Researcher: How does a small protein grip a mostly helical surface where exposed leucines, isoleucines and a phenylalanine lie beside charged glutamates? The target is an HD domain-containing protein from an Actinomycetes bacterium, and the design is a 72-residue minibinder.

Target: MSILAERLAERLGVPEDQLAFLPLAAAMHDIGKIGISDSILEKPGPLTADERTVMERHTTIGHDILSGSGSELLELAAEIALTHHERWDGSGYPNGLSRDGIPLPGRIAAVADVFDALTADRVYRGAFSEDEALRMMREGRGSHFDPDVLDTLFELVDEDAGRVSGA

Starting binder: MRRIRIERIRIDLPDRRVARGVFEFLQRLEGIPVFALKDSSRWIEDVELHENPDGTFTVTFDFYEEIDDRDQ

The predicted pose of the binder on its target:
């Protein structure tokens, strides 16, 4: 997740001084889960609507843990923690931000987090292939995901596979 | 190549259980290079949990960079 977020940010023109903090800041995005009950966090099946509402608070809990120090690293991490579940079309949480109202680091983290989750092994399923993950994520282009960030992910994955040269 | 401490970082927390959780979360990142852009890598070290005299808690850690130390 952290390395992918860095690669996306670099390609999207994020300033070099912010790039220096971005991978560690992205690694902290879920720190708010320490404030979620283990019964919800460790549940071995789908969450109920009420349980999802509680789980969604990891965004605001993480922001509250990380914000207020004046540290550039922690301010970036707090922003990512707060916004990484916002959706491009405004249907996300916690604030329902949309489009350019979502900070670019949050839009990047949303893409990197979902791709990493889909391509990682889970207790009750194996990882999807990168091609399968991209097909699933393409359905969210311009709704769940910033289309420019998602298209950048497609380019990076294709380049790694040797299907599209960077020239 | 040399190491420099970029920043000593403090997270102030009112609750022991949250402070323990933050401490344990950051310990899992300790000593692992989190990013390596071109000529540098960055990581955290010395994650510590402190109980303050007023009953609040502080988690601290050091943020380091390994860099080429020739003038740039």
């Amino acid at each position: 997740m952290s390395i992918l977020a860095e690669r996306l940010a670099e390609r999207l023109g994020v300033p070099e001084d912010q790039l220096a903090f971005l991978p560690l800041a992205a690694a902290m995005h879920d720190i708010g889960k320490i404030g979620i009950s283990d019964s919800i966090l460790e549940k071995p099946g789908p969450l109920t609507a009420d349980e999802r509402t509680v789980m969604e608070r990891h965004t605001t809990i993480g922001h509250d843990i990380l914000s207020g120090s004046g540290s550039e690293l922690l301010e970036l991490a707090a922003e990512i923690a707060l916004t990484h579940h916002e959706r491009w079309d405004g249907s996300g949480y916690p604030n329902g931000l949309s489009r350019d109202g979502i900070p670019l680091p949050g839009r990047i983290a949303a893409v990197a987090d979902v791709f990493d989750a889909l391509t990682a092994d889970r207790v009750y399923r194996g990882a999807f292939s990168e091609d399968e993950a991209l097909r699933m994520m393409r359905e969210g282009r311009g709704s769940h995901f910033d289309p420019d960030v998602l298209d950048t992910l497609f380019e990076l994955v294709d380049e790694d596979a040797g299907r599209v040269s960077g020239a | 190549m040399r190491r420099i401490r970029i920043e000593r970082i403090r997270i102030d927390l009112p609750d022991r259980r949250v402070a323990r959780g933050v401490f344990e979360f950051l310990q899992r990142l300790e000593g692992i290079p989190v990013f390596a852009l071109k000529d540098s890598s960055r990581w955290i070290e010395d994650v510590e949990l402190h109980e303050n005299p007023d009953g609040t808690f502080t988690v601290t850690f050091d943020f380091y960079e390994e860099i080429d130390d020739r003038d740039q």

Modeller: Greasy side chains favor close-fitting cover, while polar groups need partners or water. At the start, the binder's first helix lies against target Ala27, Met28, Ile31, Ile34 and Ile65, and its strands reach target Phe21, Leu24, Leu73 and Leu74. Every structure and binding outcome here is computed, not measured.

Researcher: Taking each variant against the best design so far, what do the binder substitutions Arg10His, Leu26Phe and Phe63Leu do to the interaction?

Modeller: They are predicted to tighten it greatly, and all are carried forward. In the first helix, Leu26 only grazes target Met28, whereas Phe26 rests on Met28 and Ile31, plausibly covering more greasy surface. Leu63, in the fifth strand, keeps target Phe21 and Leu73 but gives up Leu24. His10, in the first strand, stays peripheral. Binder Leu37 gains a backbone hydrogen bond to target Glu6, and binder Phe61 leaves target Leu73. No substitution can take sole credit.

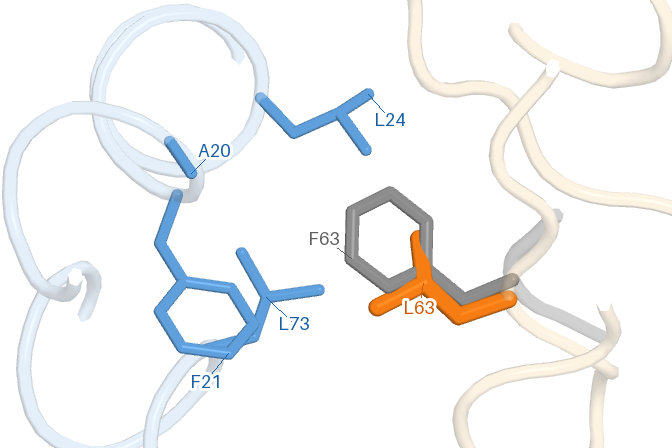
Phe63Leu near target Phe21, Leu24 and Leu73, with the old side chain gray, the new one orange and target residues blue. Only one of the repeated predictions is pictured each time, with dashes for its possible hydrogen bonds; some don't hold up in repeat predictions, and the text doesn't count them.

Researcher: Does the Ile9Leu and Leu37His variant outperform the best design so far?

Modeller: No, they are predicted to perform alike, so neither substitution is kept. Either side chain at first-strand position 9 contacts target Leu74. In the second strand, His37 trades target Glu6 and Glu10 for Leu19 and a hydrogen bond to Glu16. Binder Arg17 gains a bond to the target's Ile34 backbone while binder Leu63 loses its packing, so gains and losses may cancel.

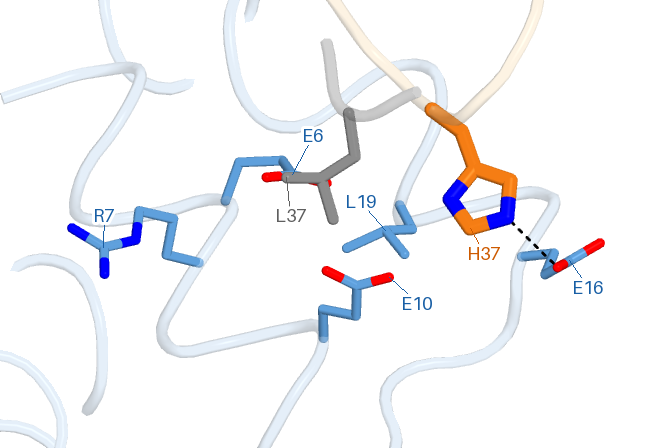
Leu37His beside target Glu6, Glu10, Glu16 and Leu19.

Researcher: Does the variant with Gln27Lys and Phe35His bind less well?

Modeller: No, it is predicted to bind better, and both are carried forward. Neither residue at helix position 27 holds a steady contact. In the second strand, Phe35 brushes target Glu6 and Pro23, and His35 brushes only Pro23. The contacts do not explain the gain.

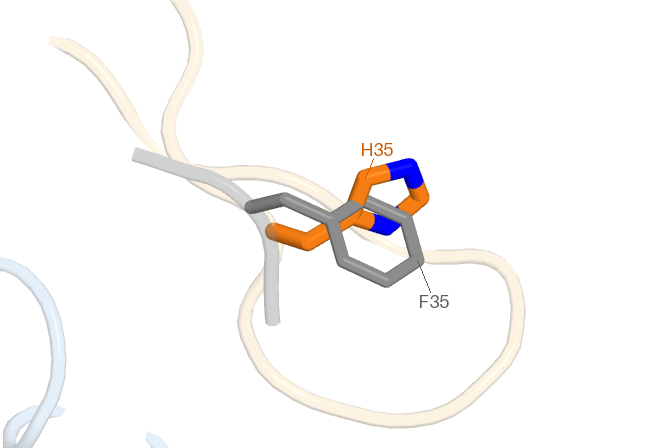
Phe35His, with no target residue near enough to be drawn.

Researcher: True or false: the Arg42His and Glu65Leu variant binds about as well as the best design so far.

Modeller: False; predicted binding is better, and both are kept. In the third strand, Arg42 lies on target Ala20, whereas His42 meets Phe21, perhaps a good match between rings. Binder position 65, in the fifth strand, has no steady contact either way. Binder Arg17 bonds to the target's Ile34 backbone, binder Val18 and Leu37 pick up target Ile65 and Ala20 respectively, and binder Leu63 releases target Phe21. The benefit may be spread across the interface.

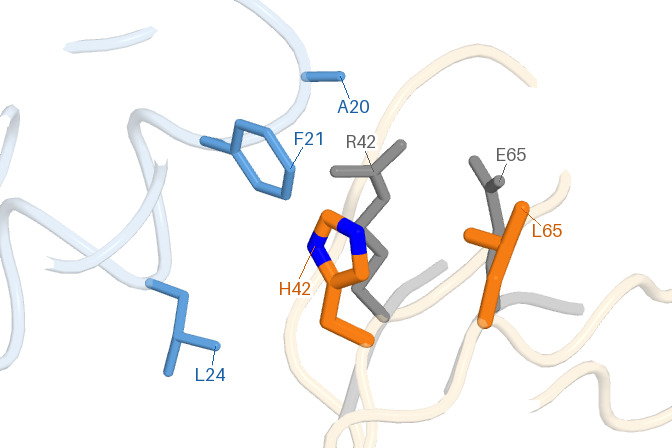
Arg42His and Glu65Leu, shown with target Ala20, Phe21 and Leu24.

Researcher: Would ordering Ile11Leu with Gly21Leu give me a better binder?

Modeller: No, a much worse one is predicted. In the first strand, Leu11 keeps target Leu74 but swaps Ile65 for Leu66. In the helix, Gly21 hardly reaches target Ile34, while Leu21 presses against it. Binder Arg17 and Val18 lose their contacts, suggesting that added bulk or altered branching unseats this end of the helix.

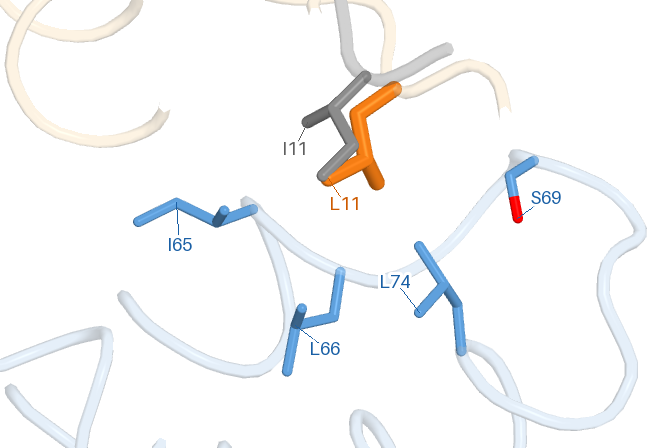
Ile11Leu among target Ile65, Leu66, Ser69 and Leu74.

Researcher: Is the combination of Glu7Ser, Phe25Tyr and Leu37Lys beneficial, detrimental or neutral?

Modeller: Strongly detrimental, by prediction. In the first strand, the short Ser7 loses the hydrogen bond from Glu7 to target Ser71. Lys37 only skims target Glu16 and Ala20, where Leu37 covers both and Leu19. In the helix, Tyr25 keeps target Met28 and Ile31 and adds a bond to the Ala27 backbone, while binder His42 bonds to the target's Ala20 backbone. Those new bonds apparently cannot offset the losses.

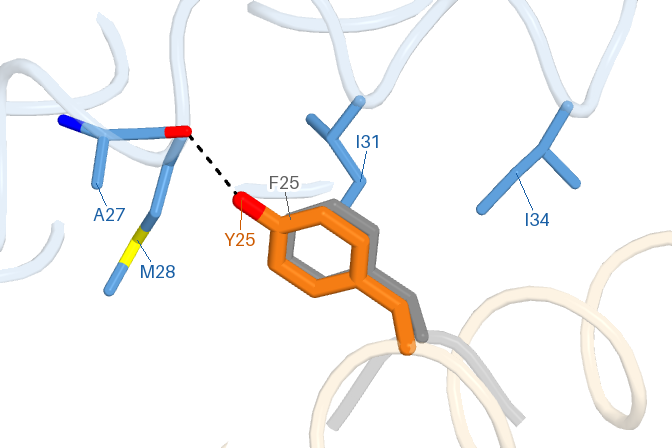
Phe25Tyr beside target Ala27, Met28, Ile31 and Ile34.

Researcher: What do Ile11Val and Leu13Phe do to the interaction?

Modeller: They are predicted to loosen it sharply. Val11, a carbon shorter, scarcely reaches target Ile65 and Leu74, both of which Ile11 packs against. Further along the strand, Phe13 contacts target Ile65 as Leu13 does. Lost packing at position 11 is a plausible cause, though it is not isolated.

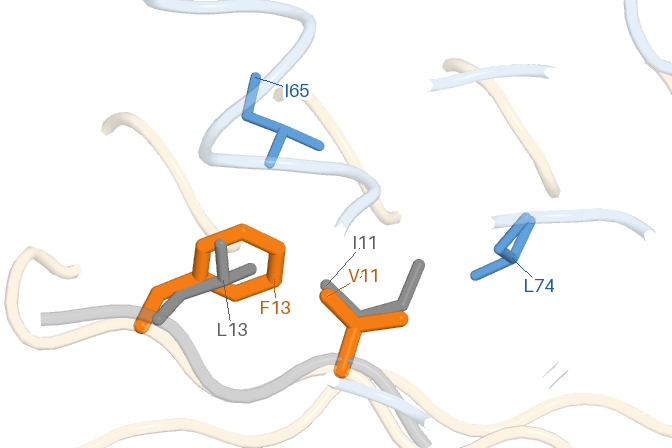
Ile11Val and Leu13Phe next to target Ile65 and Leu74.

Researcher: Does the variant with Glu7Met and Val34Ile outperform the best design so far?

Modeller: No, it is predicted to underperform badly. Met7 loses the hydrogen bond to target Ser71, merely brushing it and Phe21. In the second strand, binder Ile34 covers target Pro23 and Leu24, just as Val34 does. Binder Val22 gains target Ile34, but binder Ile9 and Leu63 leave target Ser71 and Leu73 respectively, so the sheet may sit less snugly.

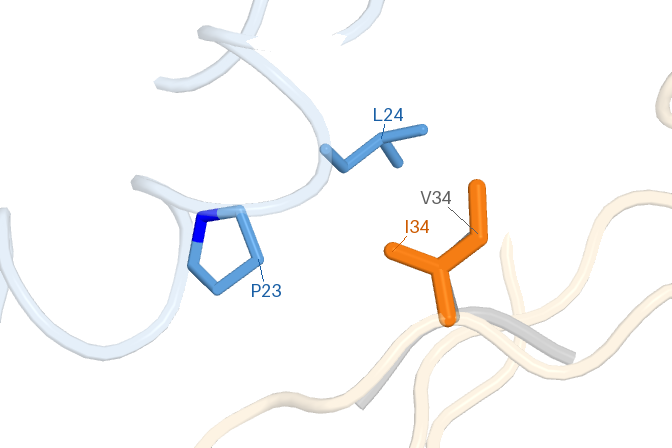
Val34Ile against target Pro23 and Leu24.

Researcher: Does the Val22Tyr and His42Leu variant bind less well?

Modeller: Yes, far less well in the prediction, and no reliable bound arrangement emerges. Val22, in the helix, had been resting on target Ile65, and His42 on target Phe21. Tyrosine may be too large for valine's place, but there are no trustworthy new contacts to support that.

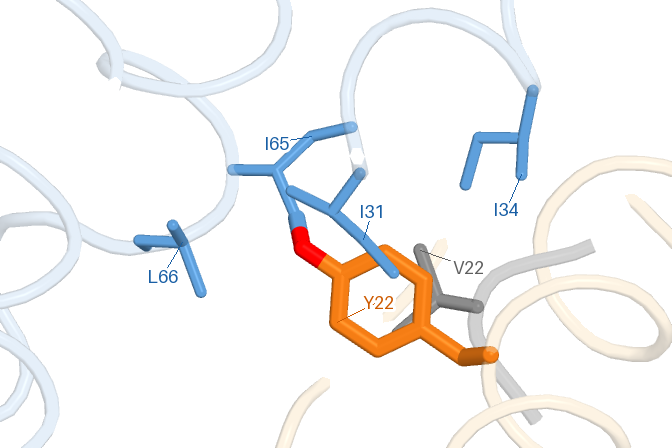
Val22Tyr with target Ile31, Ile34, Ile65 and Leu66.

Researcher: My claim is that Leu37Met with His42Glu leaves binding about equal. True or false?

Modeller: False; predicted binding is much worse. Met37 retains target Leu19 but loses Glu16 and Ala20. Glu42 contacts target Phe21 and Leu24, where a carboxylate may pay for shedding water. Binder Ile9 also leaves target Ser71, and binder Ile44 leaves target Leu24.

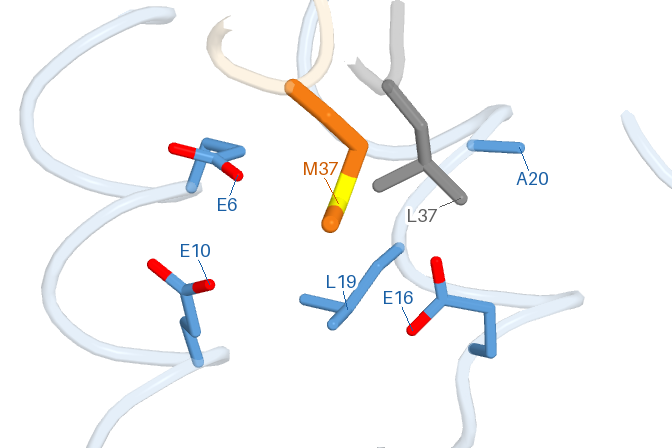
Leu37Met near target Glu16, Leu19 and Ala20.

Researcher: Would I get a better binder by ordering Arg17Asp, Val18Ile and Leu29Gln?

Modeller: No, an equivalent one is expected, so these helix substitutions are not kept. Asp17 drops the bond to the target's Ile34 backbone, Ile18 preserves the contact with target Ile65, and Gln29 loses a faint touch on target Leu24. The Arg17 bond seems dispensable, at least in this combination.

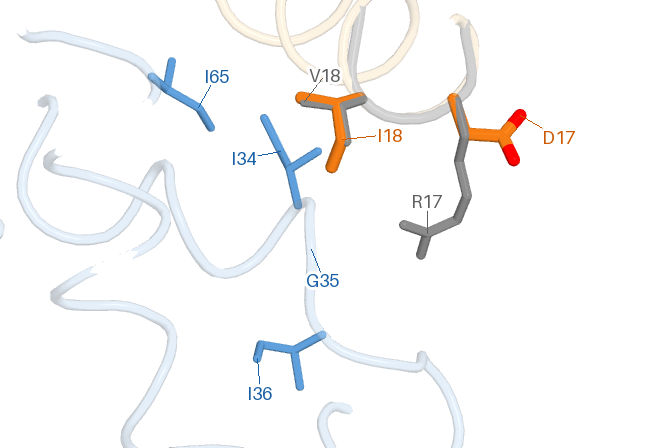
Val18Ile and Arg17Asp near target Ile34, Gly35, Ile36 and Ile65.

Researcher: Which label suits Leu29Lys, His35Met and His42Tyr together: beneficial, detrimental or neutral?

Modeller: Detrimental, by a wide predicted margin. Lys29 grazes target Ala27 instead of Leu24. His35 bonds to target Glu6 in the best design so far, whereas Met35 only skims target Ser2, Ile3 and Pro23. Tyr42 leaves target Phe21 for Ala20, Pro23 and Leu24, bonding to the Ala20 backbone. Binder Leu37 shifts from target Leu19 and Ala20 to Ile3, so the new contacts may come at the cost of displacing the sheet.

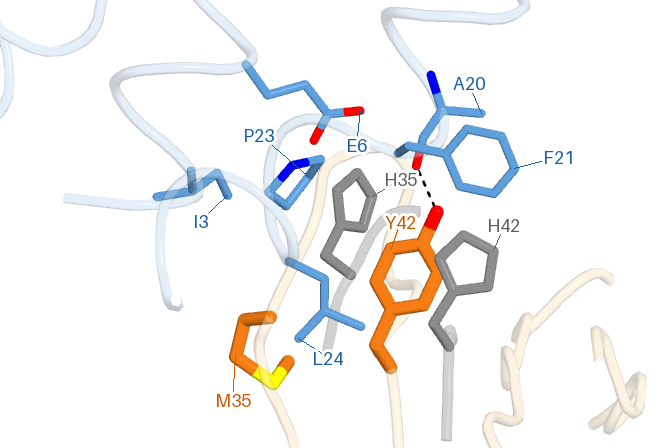
His42Tyr and His35Met with target Ile3, Glu6, Ala20, Phe21, Pro23 and Leu24.

Researcher: How do His35Phe and Leu63Ile affect the interaction?

Modeller: They loosen it greatly in the prediction. Phe35 exchanges the bond to target Glu6 for packing on Ile3, while Ile63 still meets target Leu73. Binder Leu37 and His42 gain hydrogen bonds, but binder Ile9, Val18 and Leu37 lose packing on target Ser71, Ile65 and Leu19 respectively. That scattered loosening may matter more than the local exchange.

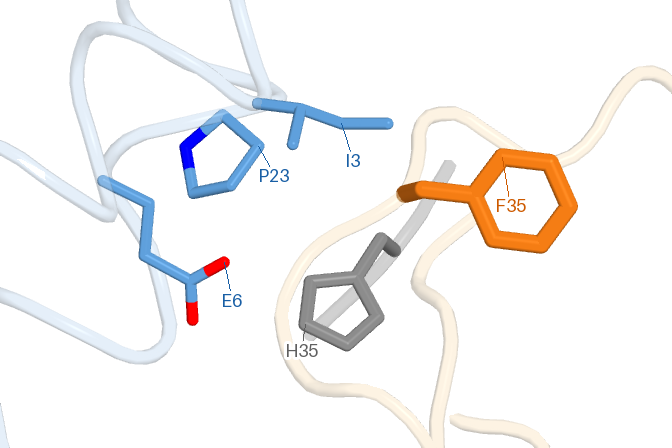
His35Phe near target Ile3, Glu6 and Pro23.

Researcher: Does Leu29Phe paired with Leu63Ile outperform the best design so far?

Modeller: No, it is predicted to underperform. Phe29 settles on target Ala27, where Leu29 only brushes Leu24, and Ile63 keeps target Leu73. Binder Ile6 and Val22 gain target Phe21 and Ile34 respectively, while binder Ile9 loses target Ser71. These contacts offer no clear explanation, although isoleucine's branching near the backbone might fit position 63 less well.

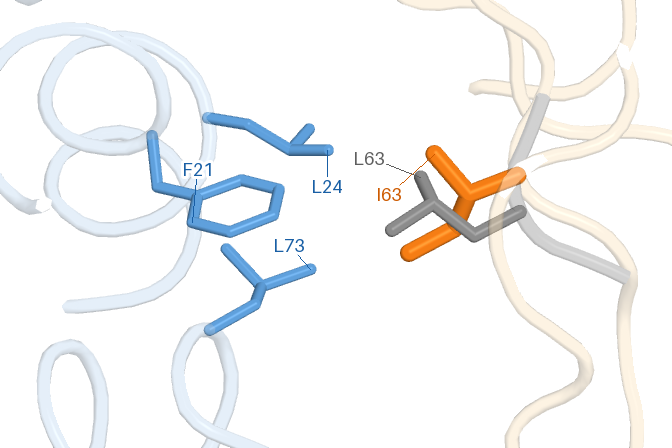
Leu63Ile beside target Phe21, Leu24 and Leu73.

Researcher: Does the variant carrying Gly21Trp and Val34Leu bind less well?

Modeller: Yes, predicted binding falls steeply, and the binder has no dependable placement. Both substitutions enlarge residues facing the target: Gly21 lies near target Ile34, and Val34 sits on target Pro23 and Leu24. Crowding at either is a reasonable guess.

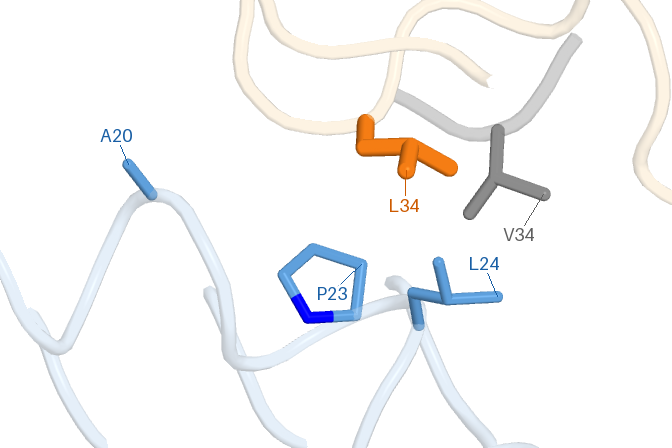
Val34Leu with target Ala20, Pro23 and Leu24.

Researcher: True or false: His35Pro with Leu37Lys binds about as well as the best design so far.

Modeller: True, about equally in the prediction, and neither is kept. Pro35 replaces the bond to target Glu6 with packing on Ile3. Lys37 gives up target Leu19 but lies along Glu16 and Ala20, where its positive charge may suit the acidic surroundings. So the Glu6 bond looks replaceable, and Lys37 need not be what harms the earlier variant containing Glu7Ser.

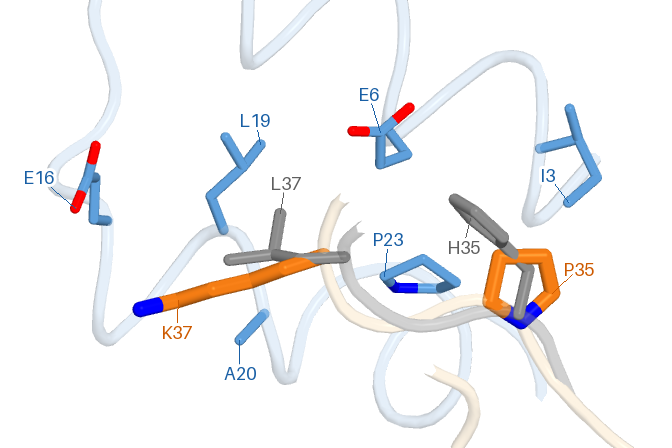
Leu37Lys and His35Pro near target Ile3, Glu6, Glu16, Leu19 and Ala20.

Researcher: Would ordering Ile11Trp, Arg17Leu and Leu63Ile improve my binder?

Modeller: No, it is expected to be far worse, with no credible bound position. The original residues contact target Ile65 and Leu74, the Ile34 backbone, and Leu73, respectively. Since an earlier variant tolerates losing Arg17, suspicion falls more on the bulky Trp11 and on Ile63.

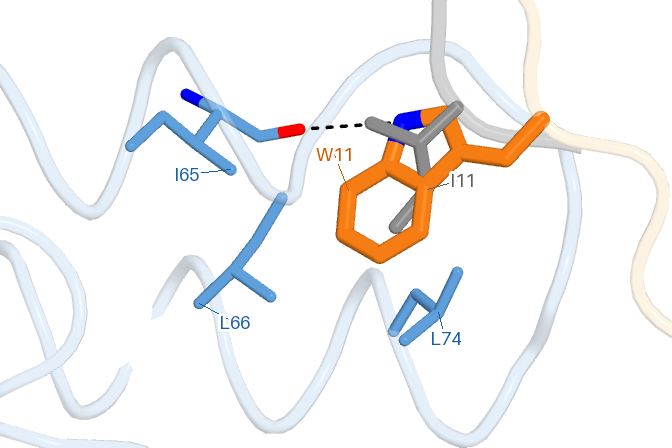
Ile11Trp among target Ile65, Leu66 and Leu74.

Researcher: Choose a label for Leu13Glu, His42Asn and Leu63Arg: beneficial, detrimental or neutral.

Modeller: Detrimental, as predicted binding weakens. Glu13 hardly touches target Ile65, which Leu13 covers. Asn42 leaves target Phe21 for Leu24 and a bond to the Ala20 backbone, and Arg63 moves from target Leu73 to Leu24. Polar side chains probably make poorer cover for these greasy residues.

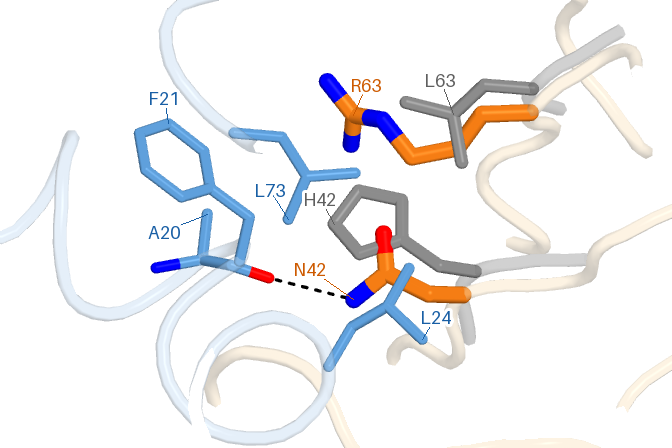
His42Asn and Leu63Arg with target Ala20, Phe21, Leu24 and Leu73.

Researcher: What do Glu7Lys, Phe26Leu and His35Phe do to the interaction?

Modeller: They are predicted to loosen it severely, leaving the complex too uncertain to read new contacts. They remove the side chains that bond to target Ser71 and Glu6, along with the ring on target Met28 and Ile31. Two of them reverse earlier accepted substitutions, but their shares cannot be separated.

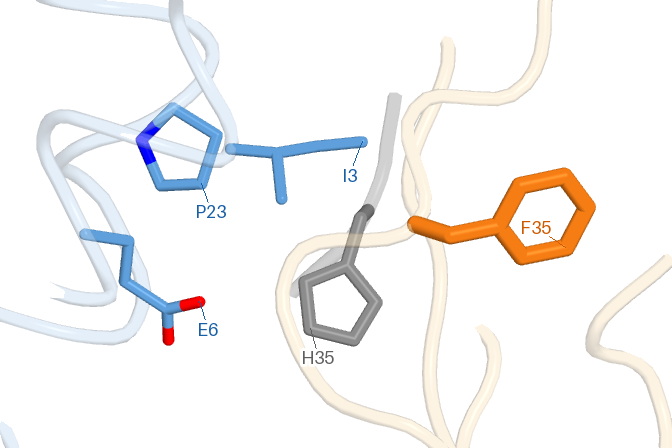
His35Phe shown with target Ile3, Glu6 and Pro23.

Researcher: Which design comes out best overall?

Modeller: The one carrying Arg10His, Leu26Phe, Gln27Lys, Phe35His, Arg42His, Phe63Leu and Glu65Leu. Its interface is confidently modelled, and it is predicted to bind far better than the start.

Final binder: MRRIRIERIHIDLPDRRVARGVFEFFKRLEGIPVHALKDSSHWIEDVELHENPDGTFTVTFDLYLEIDDRDQ

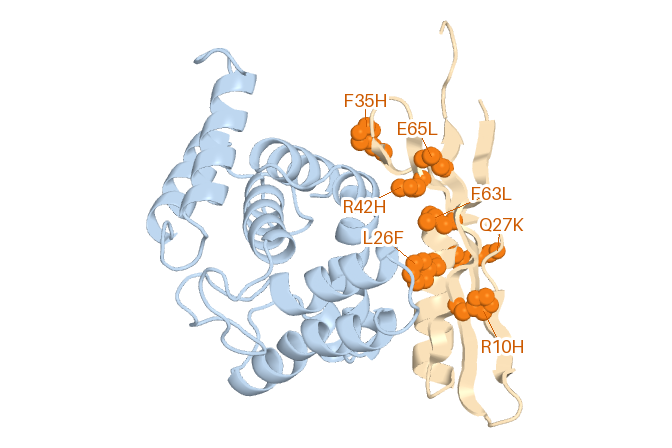
The final complex, with the target pale blue, the binder pale orange and side chains that differ from the start as orange spheres.

Researcher: What does this target want from a binder?

Modeller: The predictions favor closely fitted hydrophobic cover, though every inference comes from grouped substitutions. Binder Phe25 and Phe26 supply rings for target Met28 and Ile31. Binder Ile9, Ile11, Leu13, Val18 and Val22 provide aliphatic cover around target Ile65 and Leu74. Binder Val34 and Ile44 sit by target Leu24, with binder His42 on target Phe21 and binder Leu63 on target Leu73. Among polar contacts, binder Glu7 bonding to target Ser71 looks most worth keeping, while binder positions 17, 35 and 37 accept some alternatives.

The predictions argue against enlarging binder Gly21, Val22 or Val34, reshaping Ile11 or Leu63, replacing His42, and putting charges against the greasy patches. An extra hydrogen bond or contact is not expected to help if the surrounding packing is lost.